# An antibody Fv against a PIN domain nuclease

The surface covered by the binder was largely helical. One helix presented aromatic and aliphatic side chains among charged and amide groups, and beside it lay a patch of prolines and small hydrophobic residues. The target was a PIN domain nuclease from Spirochaetales, and the binder was an antibody Fv. All structures and binding outcomes here were predicted by computation, and none came from an experiment.

Target sequence: MKPIYLLDTNIISEPSKPMPNKNVVNKILANIEHSCISSVVWAEILSGTKSLPEGKRKDYLFDYAINQIQKFFAILPFDDFAASVYSDMFSRLKQKGKLPAKMDLLIASTAISNNLILVTRNTRDFKDIKQVANLIIENWFEE

Starting binder: VH: DVQLQESGPGLVKPSQSLSLTCTVTGYSITRKGTYNWIRQFPGNELEWMGYISNIGYKRYNPSLKSRISITRDTSKNQFFLQLNPVTTEDTATYYCARGSYQGGSRAYWGQGTLVTVSA VL: DIKMTQSPSLMSASPGEKVTMTCSASSSVYFFYWYQQKPRSSPKPWIYLINKLESGVPARFSGSGSGTSYSLTISSMEAEDAATYYCQQTQSSPYTFGAGTKLEIK

A model of the two together, with the target as the first chain:
């Protein structure tokens, strides 16, 4: 009921792949009632799918987004508290010359402002953010 | 609290159109969920026919794609099935169903309506 | 299309017996469901996402499996459990059902 995990795009998309990582899928299913995504991740999923050529793959991924992702996962807005967290991290990281990709900072801000564990394959992308904020990260591709 | 009820004619002639209505009470069809049509043939085989989502996105079973249309009227809280043309092989019990688990919402099925296609 | 194959098509069990029925998929599925249907009634959602019981489903029911092989288990058969059980996948459209396992009480 209360969310614990914020899933990055590479995690929540894994079950839609032809040969998905079994550990990732098992952890998604085991934690599905405690997992959510950010509106930023939702935008990435929809824009990536809408950009595909017309065909069976586009239809499949659209169906996955609507009938699985939207069905089972809350989509958290990027709200004013997340924006305050974002601005604080942006300032500190800019001072260190270590600004990450804006999309990653938005996702991390959503996780921190909602007290969630960020789940991602790309833990390296968030290492500098961890230096300026209490961001807890898991990689469900690993044990 | 949430109820789905199918309605429409129980007898349709071959080559004509089948039209069914699902009336939803206790929940707005504009809220998150998929609003599905499923049928069960004589002999009990189940077939998912398609859905319309809360935002109007539609998905159809490819076996029915040229014959099926699913639409909605949000002001009446109803969604509709049209299957055209029909054959005797379309004789089945037709169910409407809502599938959503976000926020603890449970899936709901109507009681079904038998549609017989015969000359 | 992903074909769902249920086995056995018909089985019976005495009260108190452990019951296990299976469903196999022609390719890997992870969004997997069970339905219970009694005569003259609509299918009822019973187990969602492999192993999660719908509201009101007795704790004697459980689901298990992964990949292409799934099972529904009743730890101790009761007369009210006599029904036909269907599996379904929603991994890939069209969302296909198995042909059902009819479970009778002895």
């Amino acid at each position: 009921m209360k969310p614990i995990y914020l899933l990055d795009t590479n995690i929540i998309s894994e079950p839609s792949k032809p040969m998905p990582n079994k550990n990732v899928v098992n952890k998604i299913l085991a934690n599905i009632e405690h997992s959510c995504i950010s509106s930023v991740v939702w935008a990435e999923i929809l824009s990536g799918t809408k950009s595909l050529p017309e065909g069976k793959r586009k239809d499949y991924l659209f169906d996955y987004a609507i009938n699985q992702i939207q069905k089972f996962f809350a989509i958290l807005p990027f709200d004013d508290f997340a924006a305050s967290v974002y601005s604080d991290m942006f300032s500190r990281l800019k001072q260190k010359g270590k600004l990450p990709a804006k999309m990653d900072l938005l996702i991390a801000s959503t996780a921190i402002s909602n007290n969630l564990i960020l789940v991602t394959r790309n833990t390296r992308d968030f290492k500098d953010i961890k230096q300026v904020a209490n961001l807890i990260i898991e990689n469900w591709f690993e044990e | 609290d949430v109820q789905l009820q199918e309605s429409g004619p129980g007898l349709v002639k071959p080559s004509q159109s089948l039209s069914l209505t699902c009336t939803v009470t206790g929940y707005s069809i504009t809220r998150k969920g998929t609003y599905n049509w499923i049928r069960q043939f004589p002999g009990n085989e189940l077939e998912w026919m398609g859905y319309i989502s809360n935002i109007g996105y539609k998905r159809y079973n490819p076996s029915l794609k040229s014959r099926i249309s699913i639409t909605r009227d949000t002001s009446k809280n109803q969604f509709f099935l049209q299957l055209n043309p029909v054959t005797t092989e379309d004789t089945a019990t037709y169910y409407c169903a809502r599938g959503s688990y976000q926020g603890g919402s449970r899936a709901y099925w109507g009681q079904g309506t038998l549609v017989t296609v015969s000359a | 299309d992903i074909k769902m194959t249920q086995s056995p098509s018909l089985m019976s069990a005495s009260p108190g017996e452990k019951v296990t029925m299976t469903c196999s998929a022609s390719s890997s599925v992870y969004f997997f469901y069970w339905y219970q249907q009694k005569p003259r009634s609509s299918p009822k959602p019973w187990i969602y996402l492999i192993n999660k019981l719908e509201s009101g489903v007795p704790a004697r029911f459980s689901g298990s499996g992964s990949g292409t092989s799934y099972s529904l288990t009743i730890s101790s058969m009761e007369a009210e459990d006599a029904a036909t059980y269907y599996c379904q996948q929603t991994q890939s459209s069209p969302y296909t059902f198995g042909a059902g396992t009819k479970l009778e009480i002895k």

Binder residues carry HC or LC, for heavy or light chain, and residues without a prefix belong to the target. Numbering runs sequentially along each chain and follows no antibody scheme. At each step, a script applied changes to the template, meaning the best design so far.

## Around Gln68 and Gln70

Step 1 was HC p.Ser53Arg / LC p.Thr90Ile. HC Ser53 had grazed Ile66, while LC Thr90 had hydrogen-bonded to Gln68 through both backbone and side chain. Against the template, the variant lost on predicted binding. HC Arg53 bonded to Gln70 and the Ile66 backbone, and LC Ile90 packed against Gln68 and Phe72. However, isoleucine has no hydroxyl, so only its backbone bond remained, and HC Arg59 lost its salt bridge to Asp59. Such losses may have outweighed the gains.

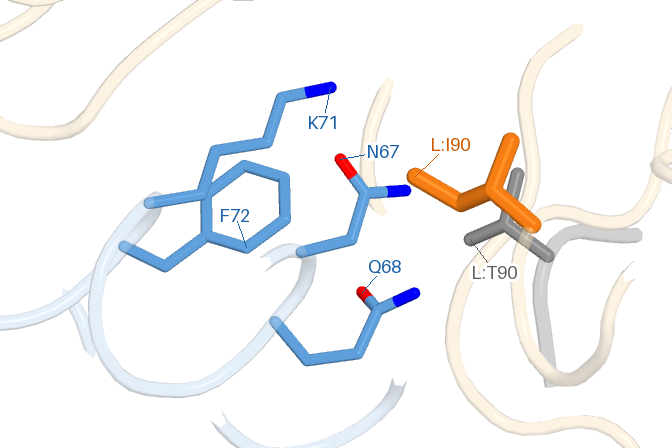
LC p.Thr90Ile near Asn67, Gln68, Lys71 and Phe72, with the old side chain gray, the new one orange and target residues blue. Here and below, any dashes link polar atoms that lie close in one sampled model; a bond that most other predictions lack is treated as absent in the text.

Step 2 was HC p.Asn54His / LC p.Tyr48Phe. HC Asn54 had brushed Gln70, and LC Tyr48, in the framework, had hydrogen-bonded to Glu33. Predicted affinity went up, and both changes entered the template. HC His54 packed against Gln70, while LC Phe48 made no lasting contact. The ring may have offered Gln70 a broader surface, and an exposed hydrogen bond may have been cheap to lose, since water competes for it.

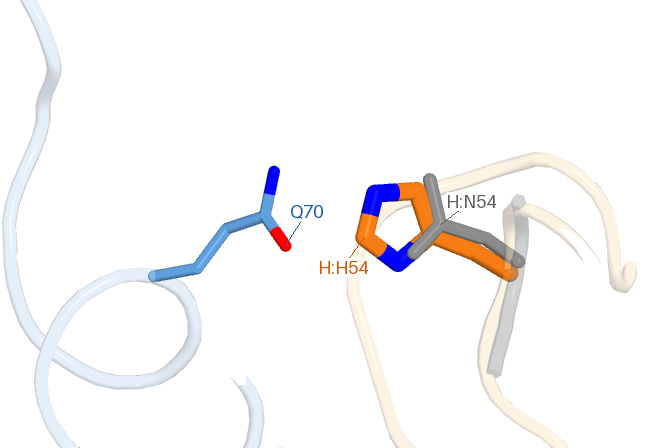
HC p.Asn54His beside Gln70.

## Ile32 and the patch around Pro20

Step 3 was HC p.Tyr101Lys / LC p.Leu49Tyr. HC Tyr101 had rested against Lys71 and Phe72, and LC Leu49 against Ile32 and Phe72. Computed affinity stood far below the template's. The complex could not be placed reliably, so new contacts were unknown. A positive charge beside Lys71 or a larger ring in the leucine's space could each have been disruptive.

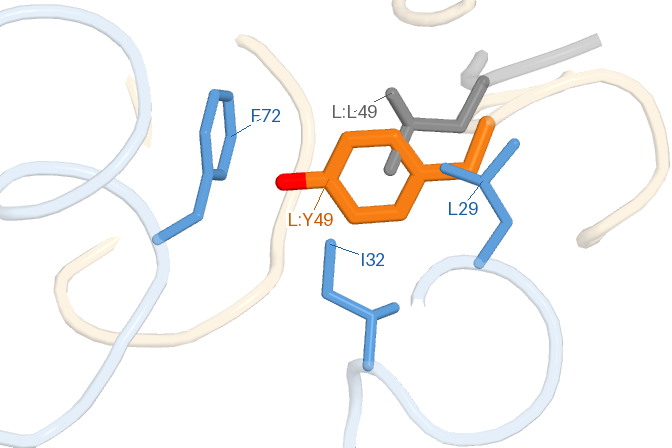
LC p.Leu49Tyr with Leu29, Ile32 and Phe72.

Step 4 was HC p.Tyr57Val / LC p.Tyr30Arg / LC p.Leu49Ile. HC Tyr57 had covered Phe62 and Ile66, LC Tyr30 had covered Pro20 and Val25, and LC Leu49 had met Ile32 and Phe72. The variant was expected to bind far less tightly than the template. Again no dependable arrangement emerged. Disturbing three hydrophobic contacts together was probably too much, though no single change could be blamed.

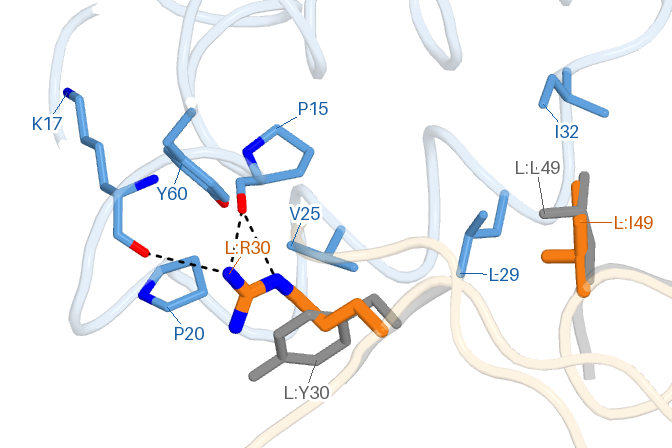
LC p.Tyr30Arg / LC p.Leu49Ile with Pro15, Pro20, Val25, Leu29 and Ile32.

Step 5 was HC p.Gly99Glu / LC p.Tyr30Ala / LC p.Gln91Phe. HC Gly99 had skimmed Lys71, LC Tyr30 had lain on Pro20 and Val25, and LC Gln91 had hydrogen-bonded to Tyr60 and the Pro15 backbone. The combination was predicted to reduce affinity. HC Glu99 formed a salt bridge with Lys71, but LC Ala30 hardly reached Val25 and Leu29, and LC Phe91 only grazed Pro15. The charge pair apparently could not repay the lost packing and hydrogen bonds.

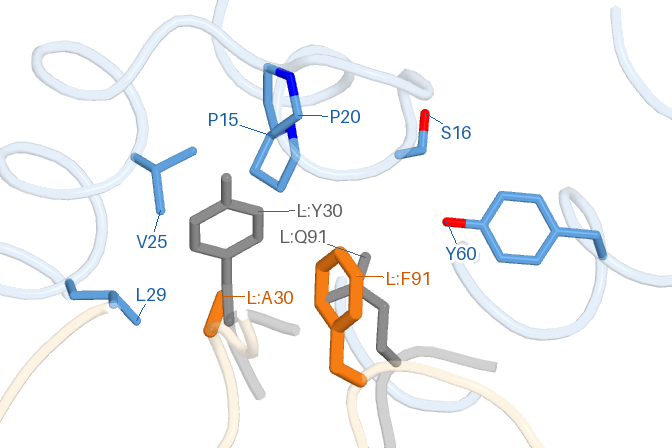
LC p.Tyr30Ala / LC p.Gln91Phe with Pro15, Pro20, Val25, Leu29 and Tyr60.

Step 6 was HC p.Gly99Asn / LC p.Tyr30Trp / LC p.Phe32Leu. HC Gly99 had lightly touched Lys71, LC Tyr30 had met Pro20 and Val25, and LC Phe32 had lacked a stable partner. The variant roughly tied with the template on predicted binding and was not kept. LC Trp30 spread across Pro20, Lys22, Val25 and Leu29, while the other replacements added no contacts. Any benefit from the larger ring was perhaps small or offset by its companions.

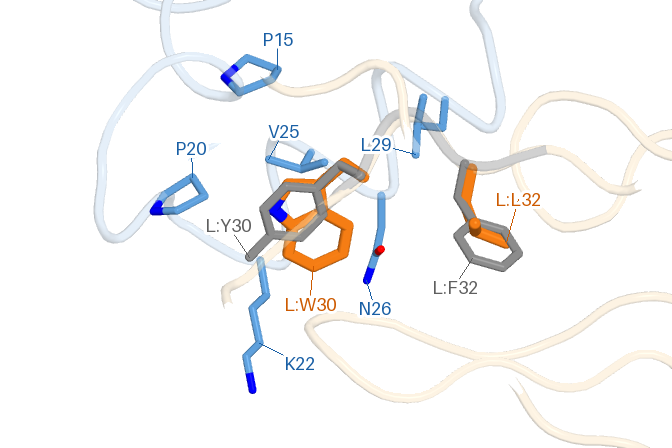
LC p.Tyr30Trp / LC p.Phe32Leu with Pro20, Lys22, Val25 and Leu29.

Step 7 was HC p.Ile55Glu / LC p.Tyr30Trp. HC Ile55 had brushed Ile66, and LC Tyr30 still lay on Pro20 and Val25. Predicted affinity rose, and both changes were carried forward. LC Trp30 again extended its reach to Lys22 and Leu29, while HC Glu55 just touched Gln70. A broad indole plausibly suited this nonpolar patch, but the differing results of steps 6 and 7 suggested that its companions also mattered.

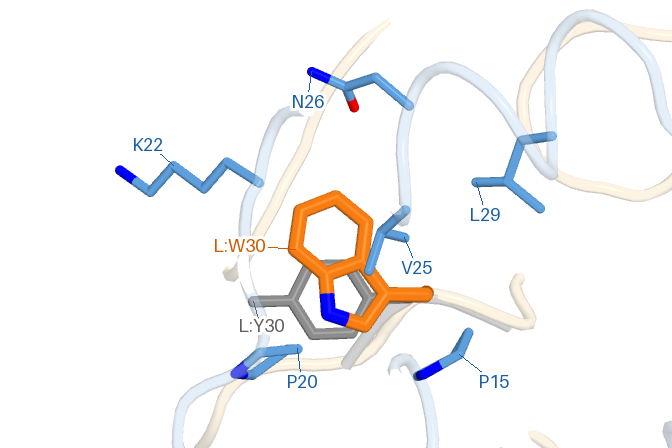
LC p.Tyr30Trp with Pro20, Lys22, Val25 and Leu29.

## The edges near Phe72 and Asp59

Step 8 was HC p.Glu55Gly / HC p.Gln102Ser / HC p.Ser105Asn. HC Glu55 had grazed Gln70, HC Gln102 by now only brushed Lys71, and HC Ser105 had made no regular contact. Computed affinity stood about level with that of the template, which was retained. HC Ser102 bonded to the Phe72 backbone, while HC Gly55 and HC Asn105 stayed clear of the target. These peripheral side chains seemed to contribute little.

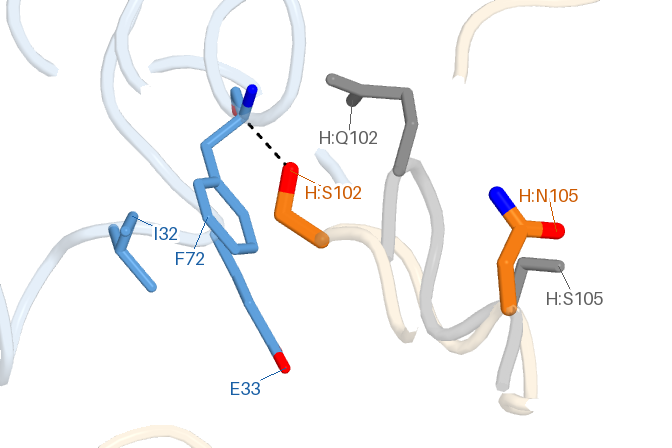
HC p.Gln102Ser / HC p.Ser105Asn with Ile32, Glu33 and Phe72, the old binder overlaid on the new pose.

Step 9 was HC p.Arg59Gln / LC p.Tyr33Val. HC Arg59 had formed a salt bridge with Asp59, and LC Tyr33 had lightly touched Gln68, Lys71 and Phe72. The variant was expected to bind much less tightly. Neutral HC Gln59 lay against Asp63 instead, and LC Val33 lost touch with the target. LC Phe31 left Pro15, and hydrogen bonds from LC Thr90 to Gln68 and LC Gln91 to Tyr60 disappeared. Besides the lost charge pair, removing the tyrosine may have unsettled neighboring loops.

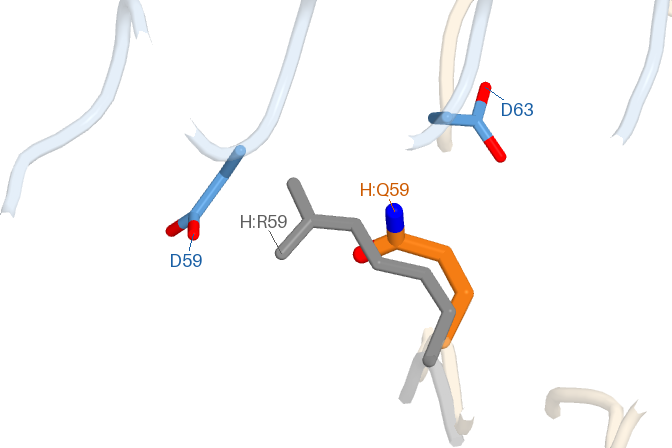
HC p.Arg59Gln with Asp59 and Asp63.

## From Tyr64 across to Ile32

Step 10 was HC p.Tyr57Ile / LC p.Phe31Asn. HC Tyr57 had packed against Phe62 and Ile66, and LC Phe31 against Pro15, Tyr64 and Gln68. The pair was computed to weaken binding. HC Ile57 kept both partners, but LC Asn31 retained only Gln68, adding a hydrogen bond to it. LC Trp30 traded Pro20 for Pro15 and Tyr64, and LC Thr90 lost its side-chain bond to Gln68. A small amide probably could not fill the space left by the ring.

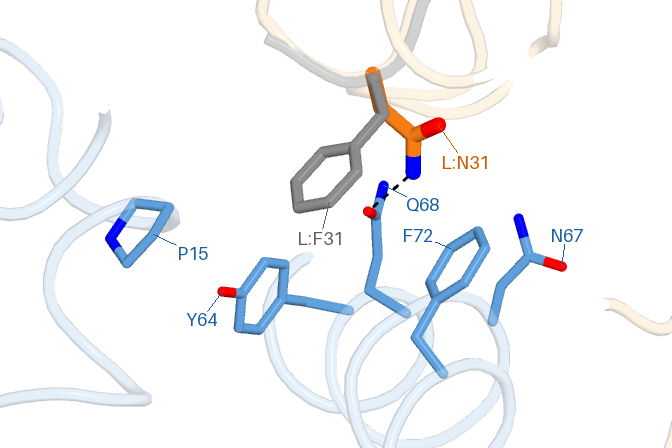
LC p.Phe31Asn with Pro15, Tyr64, Gln68 and Phe72.

Step 11 was HC p.Glu55Met / HC p.Tyr101Met / LC p.Phe31Leu. HC Glu55 had skimmed Gln70, HC Tyr101 had covered Lys71 and Phe72, and LC Phe31 had spanned Pro15, Tyr64 and Gln68. Against the template, the variant lost heavily on predicted binding. HC Met55 found no partner, HC Met101 merely brushed Lys71, and LC Leu31 held only Gln68. LC Trp30 again left Pro20 for Pro15. Hydrophobicity alone seemed a poor substitute for flat aromatic faces.

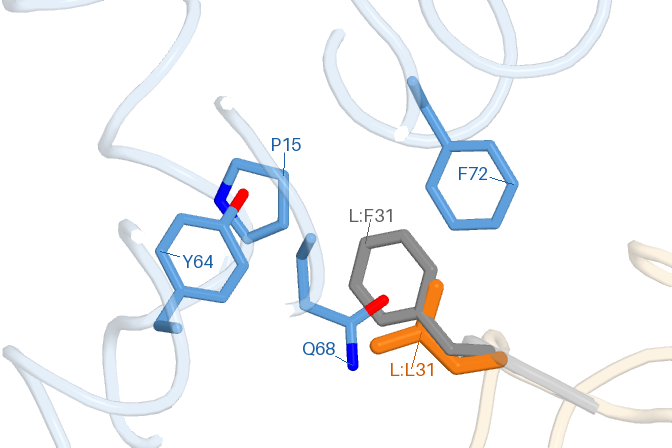
LC p.Phe31Leu with Pro15, Tyr64, Gln68 and Phe72.

Step 12 was LC p.Leu49Arg / LC p.Ile50Trp. LC Leu49 had sat against Ile32 and Phe72, and LC Ile50 had grazed Leu29. Predicted affinity fell sharply. The model gave no trustworthy placement, as with both earlier variants that replaced LC Leu49. Charge and extra bulk may have fitted this nonpolar site poorly, although the leucine was never changed alone.

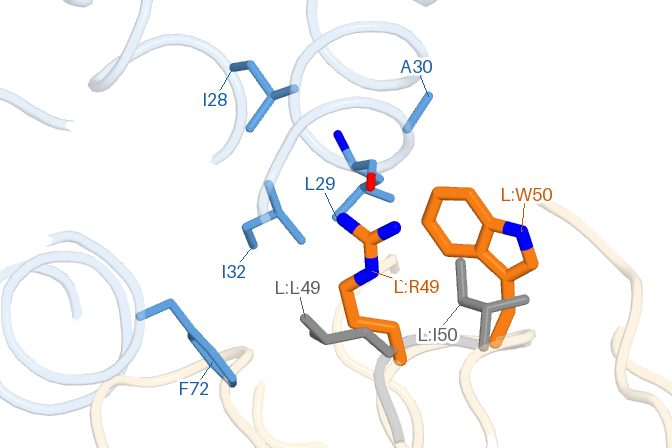
LC p.Leu49Arg / LC p.Ile50Trp with Leu29, Ile32 and Phe72, the variant overlaid on the earlier design's pose.

## Asn67, Lys71 and Phe72

Step 13 was HC p.Gly99Trp / HC p.Ala107Asp / LC p.Tyr95Gln. HC Gly99 had brushed Lys71, HC Ala107 had lacked a steady partner, and LC Tyr95 had both packed against and hydrogen-bonded to Asp63 and Asn67. Computed affinity stood above the template's, and all three changes were adopted. HC Trp99 and HC Asp107 only skimmed Lys71, and LC Gln95 only skimmed Asn67. The contacts did not explain the gain, though an acid near Lys71 or a better-supported HC loop might have helped.

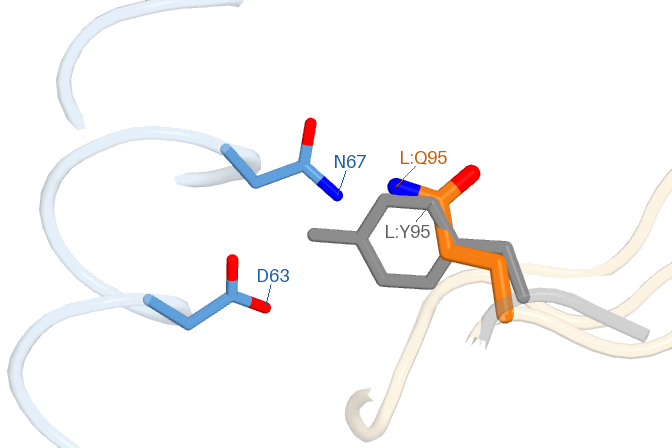
LC p.Tyr95Gln with Asp63 and Asn67.

Step 14 was HC p.Gln102Ala / LC p.Phe48Tyr. Neither old residue had been in sustained contact with the target. The variant was expected to bind less tightly than the template. Yet HC Ala102 packed against Phe72 and made a backbone-to-backbone bond with Lys71, while LC Tyr48 regained its bond to Glu33. These additions left the decline unexplained, but its direction agreed with step 2, where the variant carrying LC Phe48 ranked higher.

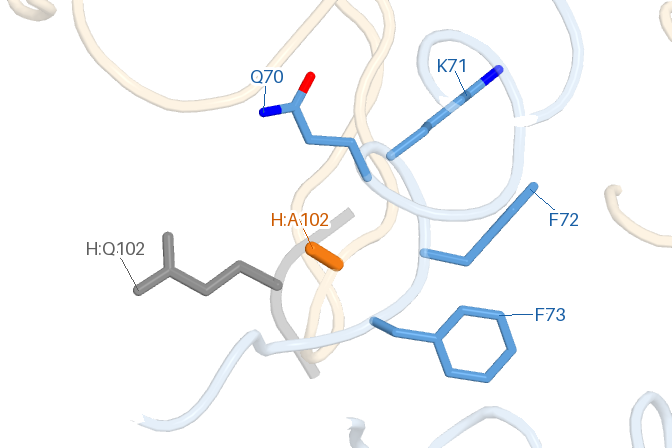
HC p.Gln102Ala with Gln70, Lys71, Phe72 and Phe73, the old binder overlaid on the new pose.

Step 15 was HC p.Tyr57Phe / HC p.Tyr101Leu. HC Tyr57 had rested on Phe62 and Ile66, and HC Tyr101 on Lys71 and Phe72. Together, the changes were predicted to reduce affinity. HC Phe57 preserved its contacts, whereas HC Leu101 kept only Phe72, and HC Lys32 also lost its packing against Lys71. Poorer coverage of that lysine was a plausible cause, since an aromatic face can lie along both its carbon chain and its charge.

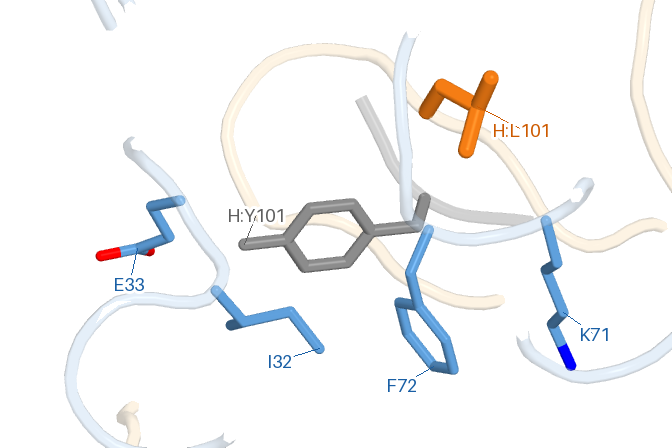
HC p.Tyr101Leu with Ile32, Glu33, Lys71 and Phe72.

Step 16 was HC p.Ser100Leu / HC p.Gln102Ala. HC Ser100 had grazed Lys71, and HC Gln102 had held no stable contact. The variant roughly tied on predicted binding, so the template stayed. HC Leu100 packed against Lys71, and HC Ala102 bonded to the Lys71 backbone and met Phe72 and Phe73. Meanwhile, HC Lys32 lost contacts with Gln70 and Lys71, and HC His54 left Gln70. The gains and losses may have canceled.

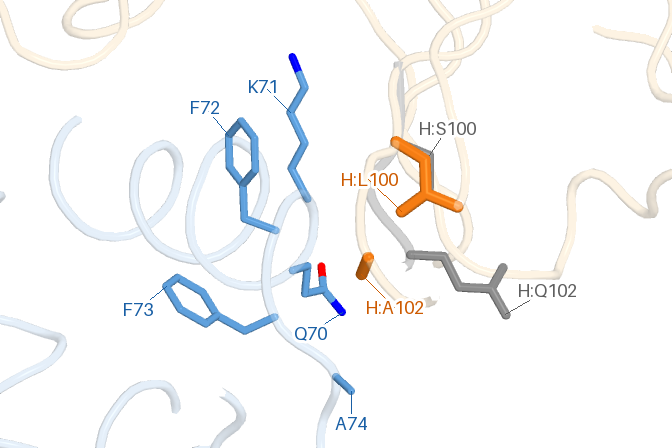
HC p.Ser100Leu / HC p.Gln102Ala with Gln70, Lys71, Phe72 and Phe73, the old binder overlaid on the new pose.

## The interface as a whole

The best design came from step 13. It carried HC p.Asn54His / p.Ile55Glu / p.Gly99Trp / p.Ala107Asp and LC p.Tyr30Trp / p.Tyr48Phe / p.Tyr95Gln. It was predicted to bind far better than the starting Fv, with a confidently modelled interface.

Final binder: VH: DVQLQESGPGLVKPSQSLSLTCTVTGYSITRKGTYNWIRQFPGNELEWMGYISHEGYKRYNPSLKSRISITRDTSKNQFFLQLNPVTTEDTATYYCARWSYQGGSRDYWGQGTLVTVSA VL: DIKMTQSPSLMSASPGEKVTMTCSASSSVWFFYWYQQKPRSSPKPWIFLINKLESGVPARFSGSGSGTSYSLTISSMEAEDAATYYCQQTQSSPQTFGAGTKLEIK

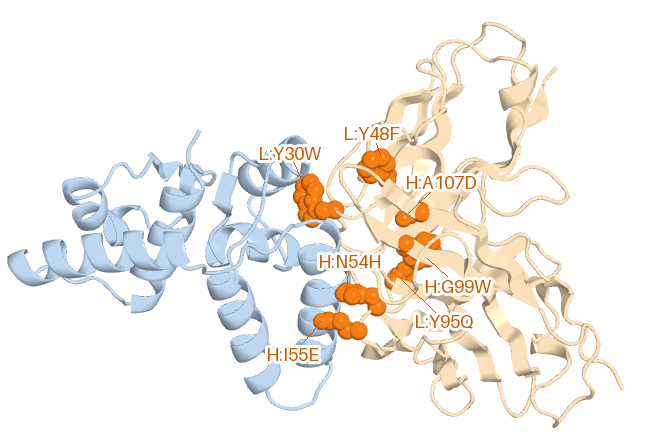
The final complex, with the target pale blue, the binder pale orange and side chains differing from the start as orange spheres.

Although no change was tested alone, the predictions favored aromatic coverage of the target's nonpolar surface. LC Trp30 covered the patch from Pro20 to Leu29, LC Phe31 spanned Pro15, Tyr64, Gln68 and Phe72, HC Tyr57 lay on Phe62 and Ile66, and HC Tyr101 lay on Lys71 and Phe72. The site between Ile32 and Phe72 appeared to prefer the leucine at LC 49.

Among polar contacts, the predictions favored keeping hydrogen-bonding side chains at LC Thr90, for Gln68, and LC Gln91, for Tyr60 and the Pro15 backbone. HC Tyr51 bonded to Asp63, and HC Lys32, HC His54 and HC Glu55 gathered around Gln70. HC Arg59 and LC Tyr33 seemed worth retaining, although neither made a firm contact in the final model.

The predictions disfavored shrinking the key aromatic side chains, replacing LC Leu49, and putting positive charge at HC 101 or LC 30. They also gave little reason to chase extra hydrogen bonds at the rim, particularly at the cost of established packing.